The target here is a BolA family transcriptional regulator from Pseudomonadota, and the sequence below may be only one domain of it. The binder is a nanobody, numbered straight along the chain rather than by an antibody scheme.

Target sequence: MSTPVIADMRSALESALAPRSLEIIDDSARHVGHTGARGGGHFRVTLVAEAFRGRSQLERHRLVYAALAPLMSGAVHAVNIIARAPDESV

Starting nanobody: QVQLQESGGGLVQAGGSLRLSCAASGSIFSIYDMGWYRQAPGKEREFVAGINIFGITDYADSVKGRFTISRDNDTVYLQMNSLKPEDTAVYYCAAGPWYGSRDEEYYDYWGQGTQVTVSS

A model of the two together, with the target as the first chain:
Amino acid sequence: MSTPVIADMRSALESALAPRSLEIIDDSARHVGHTGARGGGHFRVTLVAEAFRGRSQLERHRLVYAALAPLMSGAVHAVNIIARAPDESV
Amino acid sequence: QVQLQESGGGLVQAGGSLRLSCAASGSIFSIYDMGWYRQAPGKEREFVAGINIFGITDYADSVKGRFTISRDNDTVYLQMNSLKPEDTAVYYCAAGPWYGSRDEEYYDYWGQGTQVTVSS
């Protein structure tokens, strides 16, 4: 069952970037005993979007982070981003 | 292979200033959060300052108003003003792919450290 925060992240990313594919994995369990669990999670976000075509990795990461920023003060403590354009290998 | 190398440490009198630099080798630092940690003798390593890919900064309460973190491309800096004897420590540069966390577990890359000694 996805958590309410994953649904919020998905909604924010779909609204901002219209990704062709979007995977959000809750990675908090791999950090057993992690003190950063102040009610917030650690998520790996992988997405493919036309919006990334022709943009540098820095520009892409900034676009993703900006979409998620409202959630970063609460339920999302940390995020790792993989952002690819459709013409890039998986 | 990513490597971080600190420089700029040394001995300074209380009230003085030092500027630390951390040069990164490797292609990916532009998309990493970067930060500084320090470890005094007999203490655990502690967060000092961090800076994200937008240049937004964060500071430990003990250094706010005295220290300034900044970055360009593949180098991060720590300007340390109004130094106190309790700032004496080995200072470590850190970088990692996780955005938003002060937790040192989420920094994948660490420098060897540079000694800062503040005499009274």

Nobody has measured anything here: the structures and the binding outcomes are all computed.

In the starting design, CDR1 and CDR2 sit over a helix on the target. I31 packs against target Q57, L58 and H61, I53 covers L58, H61 and R62, and F54 lies on R62 and Y65. CDR3 does the rest. W98 nestles among target D27, H42, F43, R44, A78, V79 and N80, while Y99 reaches H61, Y65, V79 and I81 and pairs backbone to backbone with V79. Further along, D103, E105 and Y106 face a histidine-rich patch: H31, H34 and H42. Each design below is compared with the best one so far, which I call the parent sequence.

The first design is F29S, in CDR1. F29 has no steady contact with the target, so this swaps a large hydrophobic side chain for a small polar one away from the interface. Model says F29S weakens the interface with the target. The predicted complex is no longer well defined, so there are no new contacts to read, and the old ones don't explain the drop. The parent sequence stays as it was.

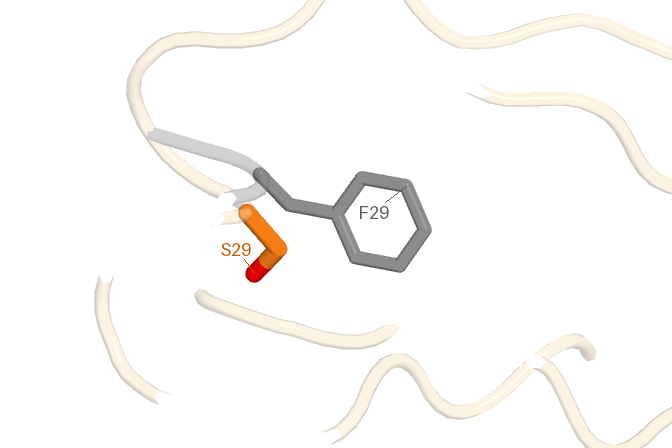
F29S in the binder, with the old side chain in gray and the new one in orange; no target residue is close enough to be drawn. Each close-up shows one of several predicted models, with close polar atoms joined by dashes; some don't hold up in repeat predictions, and the text doesn't count them.

Next is D103Y, in CDR3. D103 hydrogen-bonds to target H34 and packs against it. Carrying D103Y, the binder is probably weaker than the parent sequence. The model can't settle on a placement for Y103. A likely factor is that tyrosine is bulkier and lacks the negative charge aspartate offers a histidine. D103 stays.

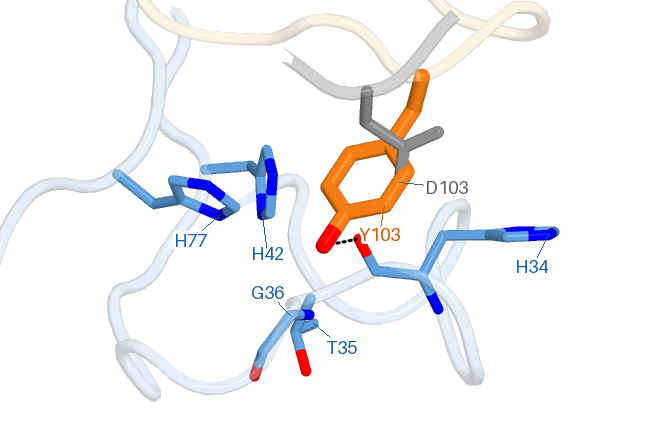
D103Y in the binder, with target residues H34, T35, G36, H42 and H77.

Now four edits at once: I53Q, F54W, Y99F and G100V. I53 packs on target L58, H61 and R62, and its backbone hydrogen-bonds to R62. F54 packs on R62 and Y65, Y99 has the contacts listed above, and G100 only grazes M72 and H77. Against the parent sequence, this set is predicted to leave a poorer binder. None of the four new residues gets a trustworthy position. Glutamine is a polar replacement on a greasy spot, but the edits came together, so no single one can be blamed. None is kept.

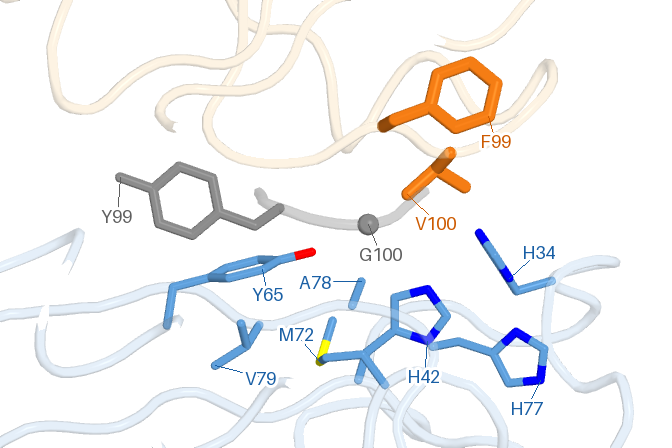
Y99F and G100V from the four-edit design, laid onto the earlier design's pose, with target residues H34, H42, Y65, M72, H77, A78 and V79.

T57P is a CDR2 edit at a residue with no steady target contact. With T57P in place, affinity for the target will probably increase. P57 doesn't touch the target either, so the contacts don't account for the gain. Proline does stiffen a backbone, which may help the loop hold its shape. T57P joins the parent sequence.

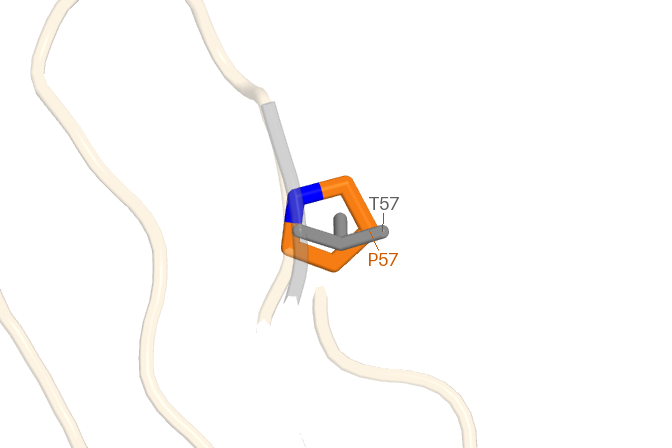
T57P in the binder; no target residue is close enough to be drawn.

I53V trims one carbon from a CDR2 side chain that packs on target L58, H61 and R62, with a backbone hydrogen bond to R62. Model says I53V weakens the interface with the target, and by a lot. The pose becomes unreliable. Valine is still hydrophobic, so so large a drop is hard to explain from the contacts alone. I53 stays.

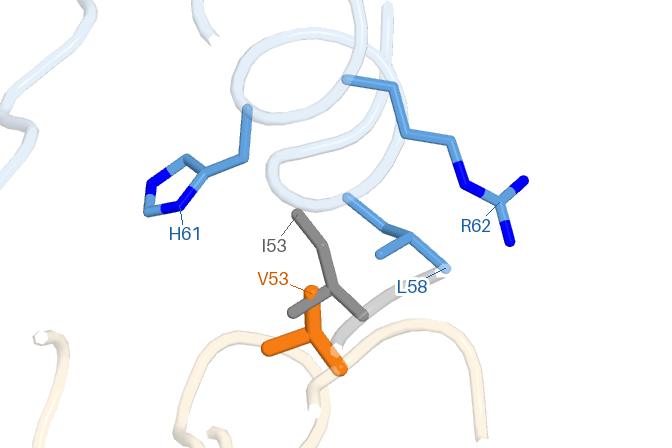
I53V in the binder, with target residues L58, H61 and R62.

W98F keeps an aromatic ring in CDR3 but a smaller one. W98 touches target D27, H42, F43, R44, A78, V79 and N80, more residues than any other side chain here. Carrying W98F, the binder is probably a far weaker one than the parent sequence. No dependable contacts remain to list for F98. Phenylalanine likely can't fill the space the larger tryptophan occupies. W98 stays.

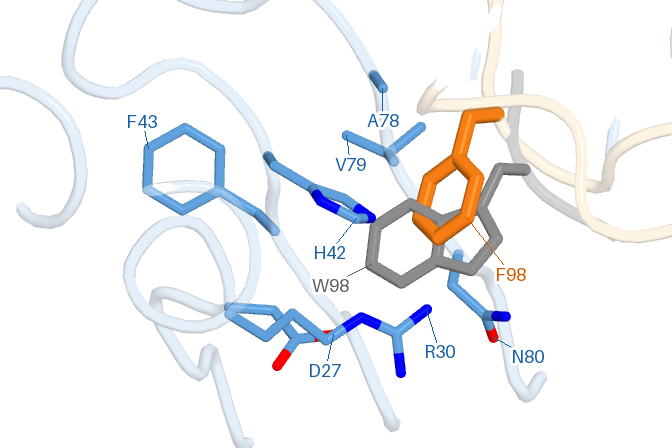
W98F in the binder, with target residues D27, R30, H42, F43, A78, V79 and N80.

Y99F, this time alone, removes just a hydroxyl. In the current parent, Y99 hydrogen-bonds to target H61, packs on H61, Y65, V79 and I81, and keeps its backbone pairing with V79. Against the parent sequence, Y99F is predicted to leave a much poorer binder. The model loses its grip on the pose. The ring is still there, so the missing hydroxyl, and with it the side chain's hydrogen bond to H61, is the plausible culprit. Y99 stays.

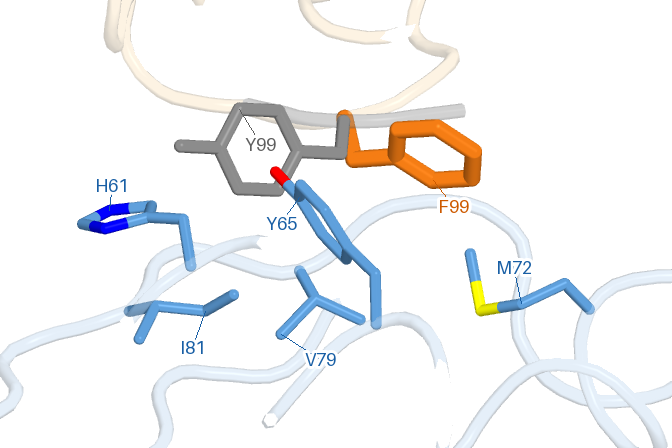
Y99F in the binder, with target residues H61, Y65, M72, V79 and I81.

S101P sits mid-CDR3, where S101 lightly brushes target H42, H77 and A78. With S101P, affinity for the target will probably decrease sharply. P101 has no reliable placement. Since S101 touches so little, proline's rigidity, which may keep the loop from its preferred shape, is a likelier cause than lost contact. S101 stays.

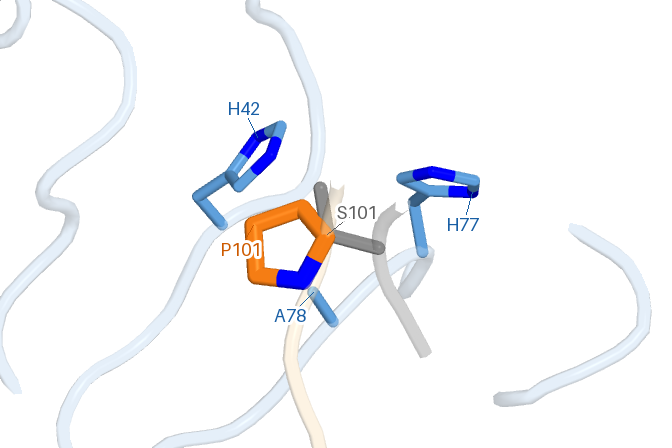
S101P in the binder, with target residues H42, H77 and A78.

I31N puts a polar amide in CDR1 where isoleucine packs on target Q57, L58 and H61. Model says I31N weakens the interface with the target, again by a wide margin. N31 can't be placed with any confidence. Asparagine probably makes a poor replacement for a hydrophobic side chain next to L58. I31 stays.

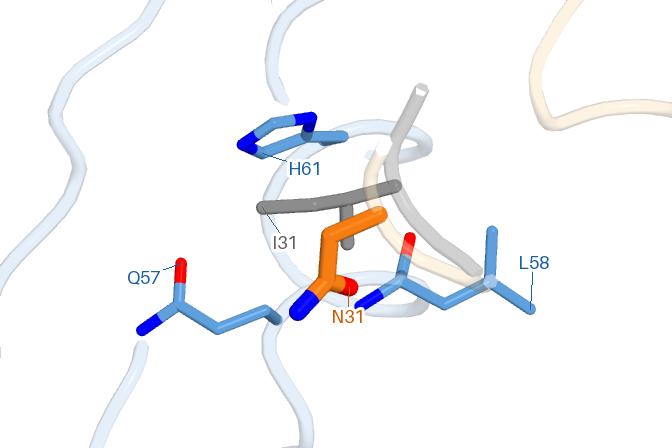
I31N in the binder, with target residues Q57, L58 and H61.

F29S comes round again, now in a parent that carries T57P. F29 still has no steady target contact. Carrying F29S, the binder is probably far stronger than the parent sequence. S29 doesn't touch the target, but its surroundings shift: Y32 now packs on target H61, N52 hydrogen-bonds to Y65, and F54 adds H61, while I31 gives up Q57, L58 and H61. Losing the bulky phenylalanine may let CDR1 resettle, though that is a guess. F29S joins T57P in the parent sequence.

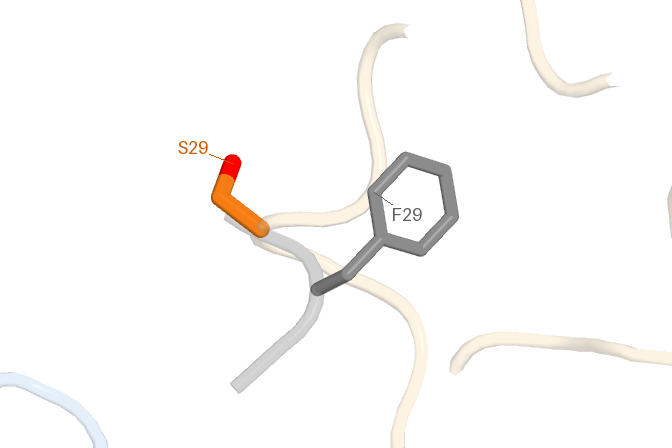
F29S in the binder that already carries T57P; no target residue is close enough to be drawn.

S101A removes a hydroxyl that, in this parent, hydrogen-bonds to target H42. Against the parent sequence, S101A is predicted to leave the binder essentially unchanged. A101 only skims H42, H77 and A78, and binder R102 now packs on target R38, with two like charges close together. The serine's hydrogen bond seems to be worth little here. S101 stays for now.

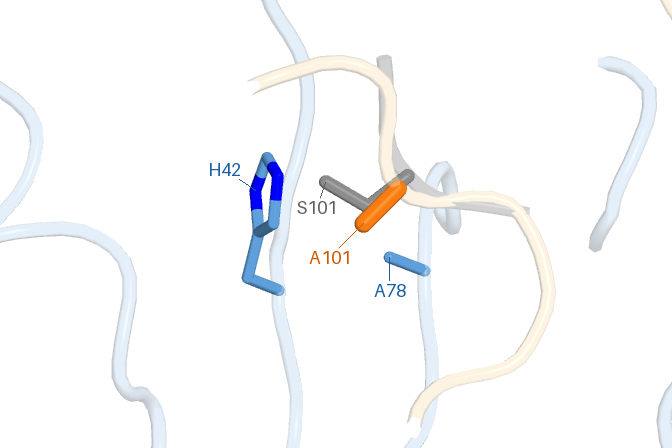
S101A in the binder, with target residues H42 and A78.

I53V also returns. In this parent, I53 packs on target L58 alone. With I53V, affinity for the target will probably stay put. V53 packs on L58 too, and either hydrophobic side chain appears to do that job. The parent sequence doesn't change.

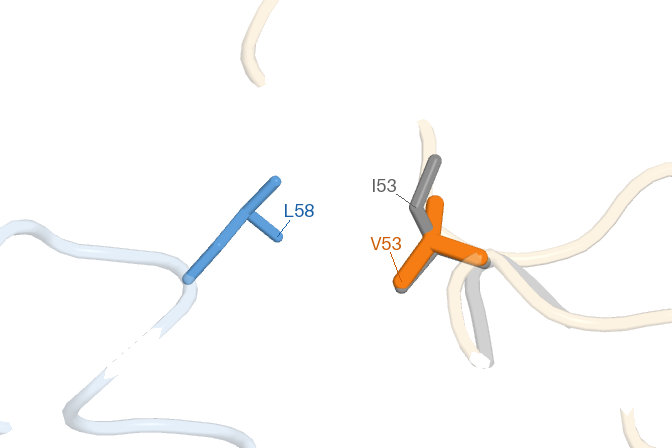
I53V in the binder that carries T57P and F29S, with target residue L58.

Another four together: Y32S, P97H, Y99V and Y106S. Y32 packs on target H61, and the backbone of P97 hydrogen-bonds to N80. Y99 has its H61 hydrogen bond, its packing and its V79 pairing. Y106 hydrogen-bonds to the side chain and backbone of D27 and packs on D27, H31 and H42. Model says this set greatly weakens the interface with the target. The binding pose is no longer credible. Three aromatic rings go at once, which probably matters, but the shares can't be separated. All four are dropped.

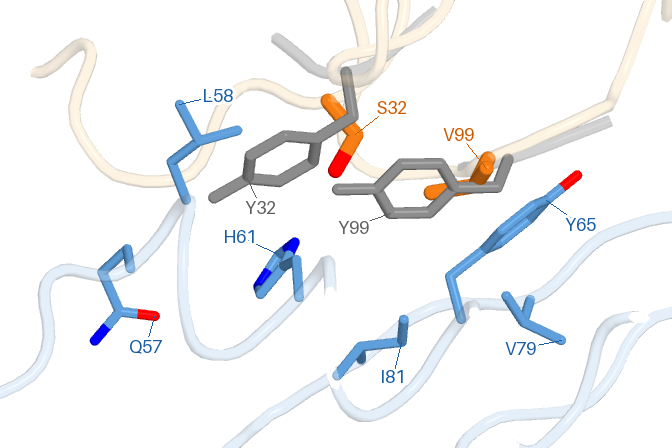
Y99V and Y32S from the four-edit design, with target residues Q57, L58, H61, Y65, V79 and I81.

Y106N tests that CDR3 tyrosine by itself, with the same D27, H31 and H42 contacts at stake. Carrying Y106N, the binder is probably weaker than the parent sequence. N106 hydrogen-bonds to target H31 and H42, but the D27 contacts are gone, as is S101's hydrogen bond to H42. Asparagine can be polar there, but it has no ring to pack with, which likely costs more than the new bonds return. Y106 stays.

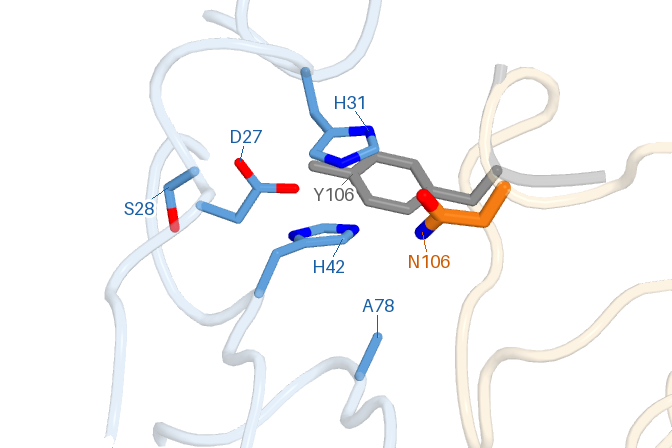
Y106N in the binder, with target residues D27, S28, H31, H42 and A78.

Then Y32E, G100S, E105Y and Y106F. Y32 packs on target H61, G100 grazes H77 and A78, E105 is only near H31, and Y106 holds D27, H31 and H42. Against the parent sequence, the set is predicted to leave a far poorer binder. No usable contacts come out for the new residues. Y32E and Y106F remove a ring and a hydroxyl that both have partners, but which edit does the damage is unknown. The parent sequence stands.

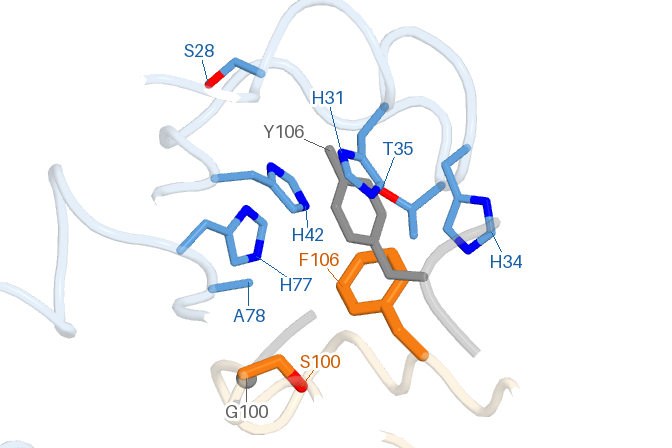
Y106F and G100S from the four-edit design, with target residues S28, H31, H34, T35, H42, H77 and A78.

D33Q, I53V, P97A and S101A go in together. D33 has no steady target contact, I53 packs on target L58, P97's backbone hydrogen-bonds to N80, and S101 hydrogen-bonds to H42. With all four, affinity for the target will probably increase. V53 keeps L58, A97 and A101 make only light contact, and D103 picks up a hydrogen bond to H42. That bond may help, but I53V and S101A alone each changed little, and D33Q and P97A have no solo test, so the credit stays with the group. All four join the parent sequence.

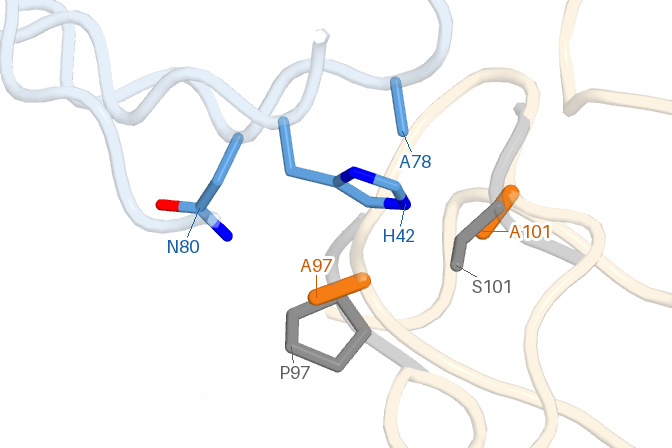
S101A and P97A from the four-edit design, with target residues H42, A78 and N80.

E105T replaces an acid in CDR3. E105 hydrogen-bonds to target H31 and packs on it, and its backbone hydrogen-bonds to R30. Model says E105T leaves the interface with the target about intact. T105 barely reaches H31, and D103 loses its bond to H42. Losing the charge and these contacts seems to cost little, so they are probably not what holds the complex together. E105 stays.

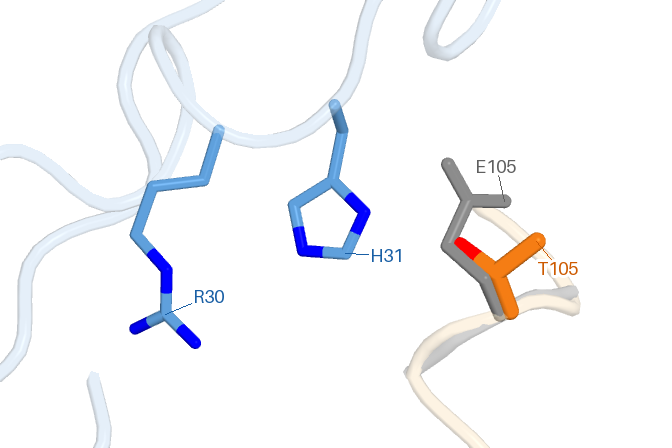
E105T in the binder, with target residues R30 and H31.

E105D keeps the charge on a shorter side chain, with the same H31 and R30 contacts at stake. Carrying E105D, the binder is probably no different from the parent sequence. D105 comes only loosely near target H34, and D103 again lets go of H42. The shorter reach likely explains the lost H31 contact, and the position again looks tolerant. E105 stays.

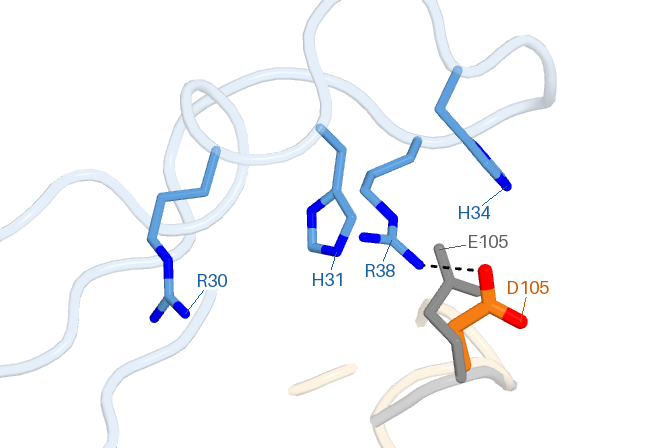
E105D in the binder, with target residues R30, H31, H34 and R38.

The best design overall is therefore the one carrying F29S, D33Q, I53V, T57P, P97A and S101A, predicted to bind far better than the start.

Final nanobody: QVQLQESGGGLVQAGGSLRLSCAASGSISSIYQMGWYRQAPGKEREFVAGINVFGIPDYADSVKGRFTISRDNDTVYLQMNSLKPEDTAVYYCAAGAWYGARDEEYYDYWGQGTQVTVSS

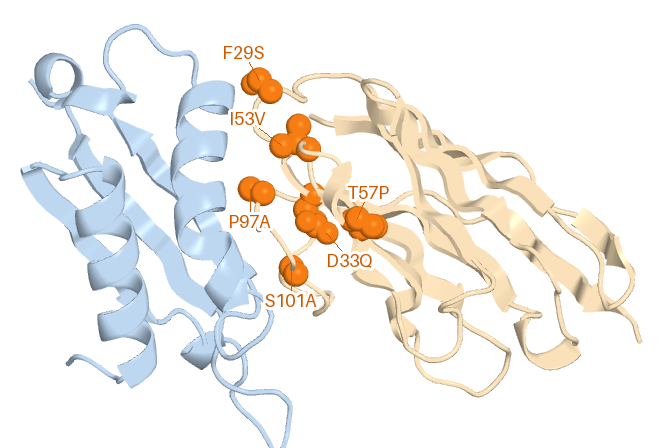
The whole final complex, with the target in pale blue, the binder in pale orange and the side chains that differ from the start as orange spheres.

So what does this target want? The predictions favor an aromatic CDR3 core. Keep tryptophan at 98 for the pocket around target F43 and V79, and tyrosine at 99, ring and hydroxyl both, for H61 and its neighbors. Tyrosine is also the best choice seen at 106, near D27 and H42; asparagine is worse, while serine and phenylalanine were only tried in groups. On the helix side, 53 wants a modest hydrophobic against L58. Isoleucine and valine look equivalent once F29S is in, though not before. F54 and Y32 supply rings around H61, but their replacements were only tried in company. An acid at 103 suits the histidines, and tyrosine there looks worse, though its hydrogen bond to H42 can go without a clear penalty. Position 105 is forgiving, and 101 accepts alanine but not proline. Avoid asparagine at 31, with the caveat that it was tested before F29S moved I31 off the target. And retest edits away from the interface when the background changes: F29S goes from harmful to very helpful, and the contacts alone would not have told you so.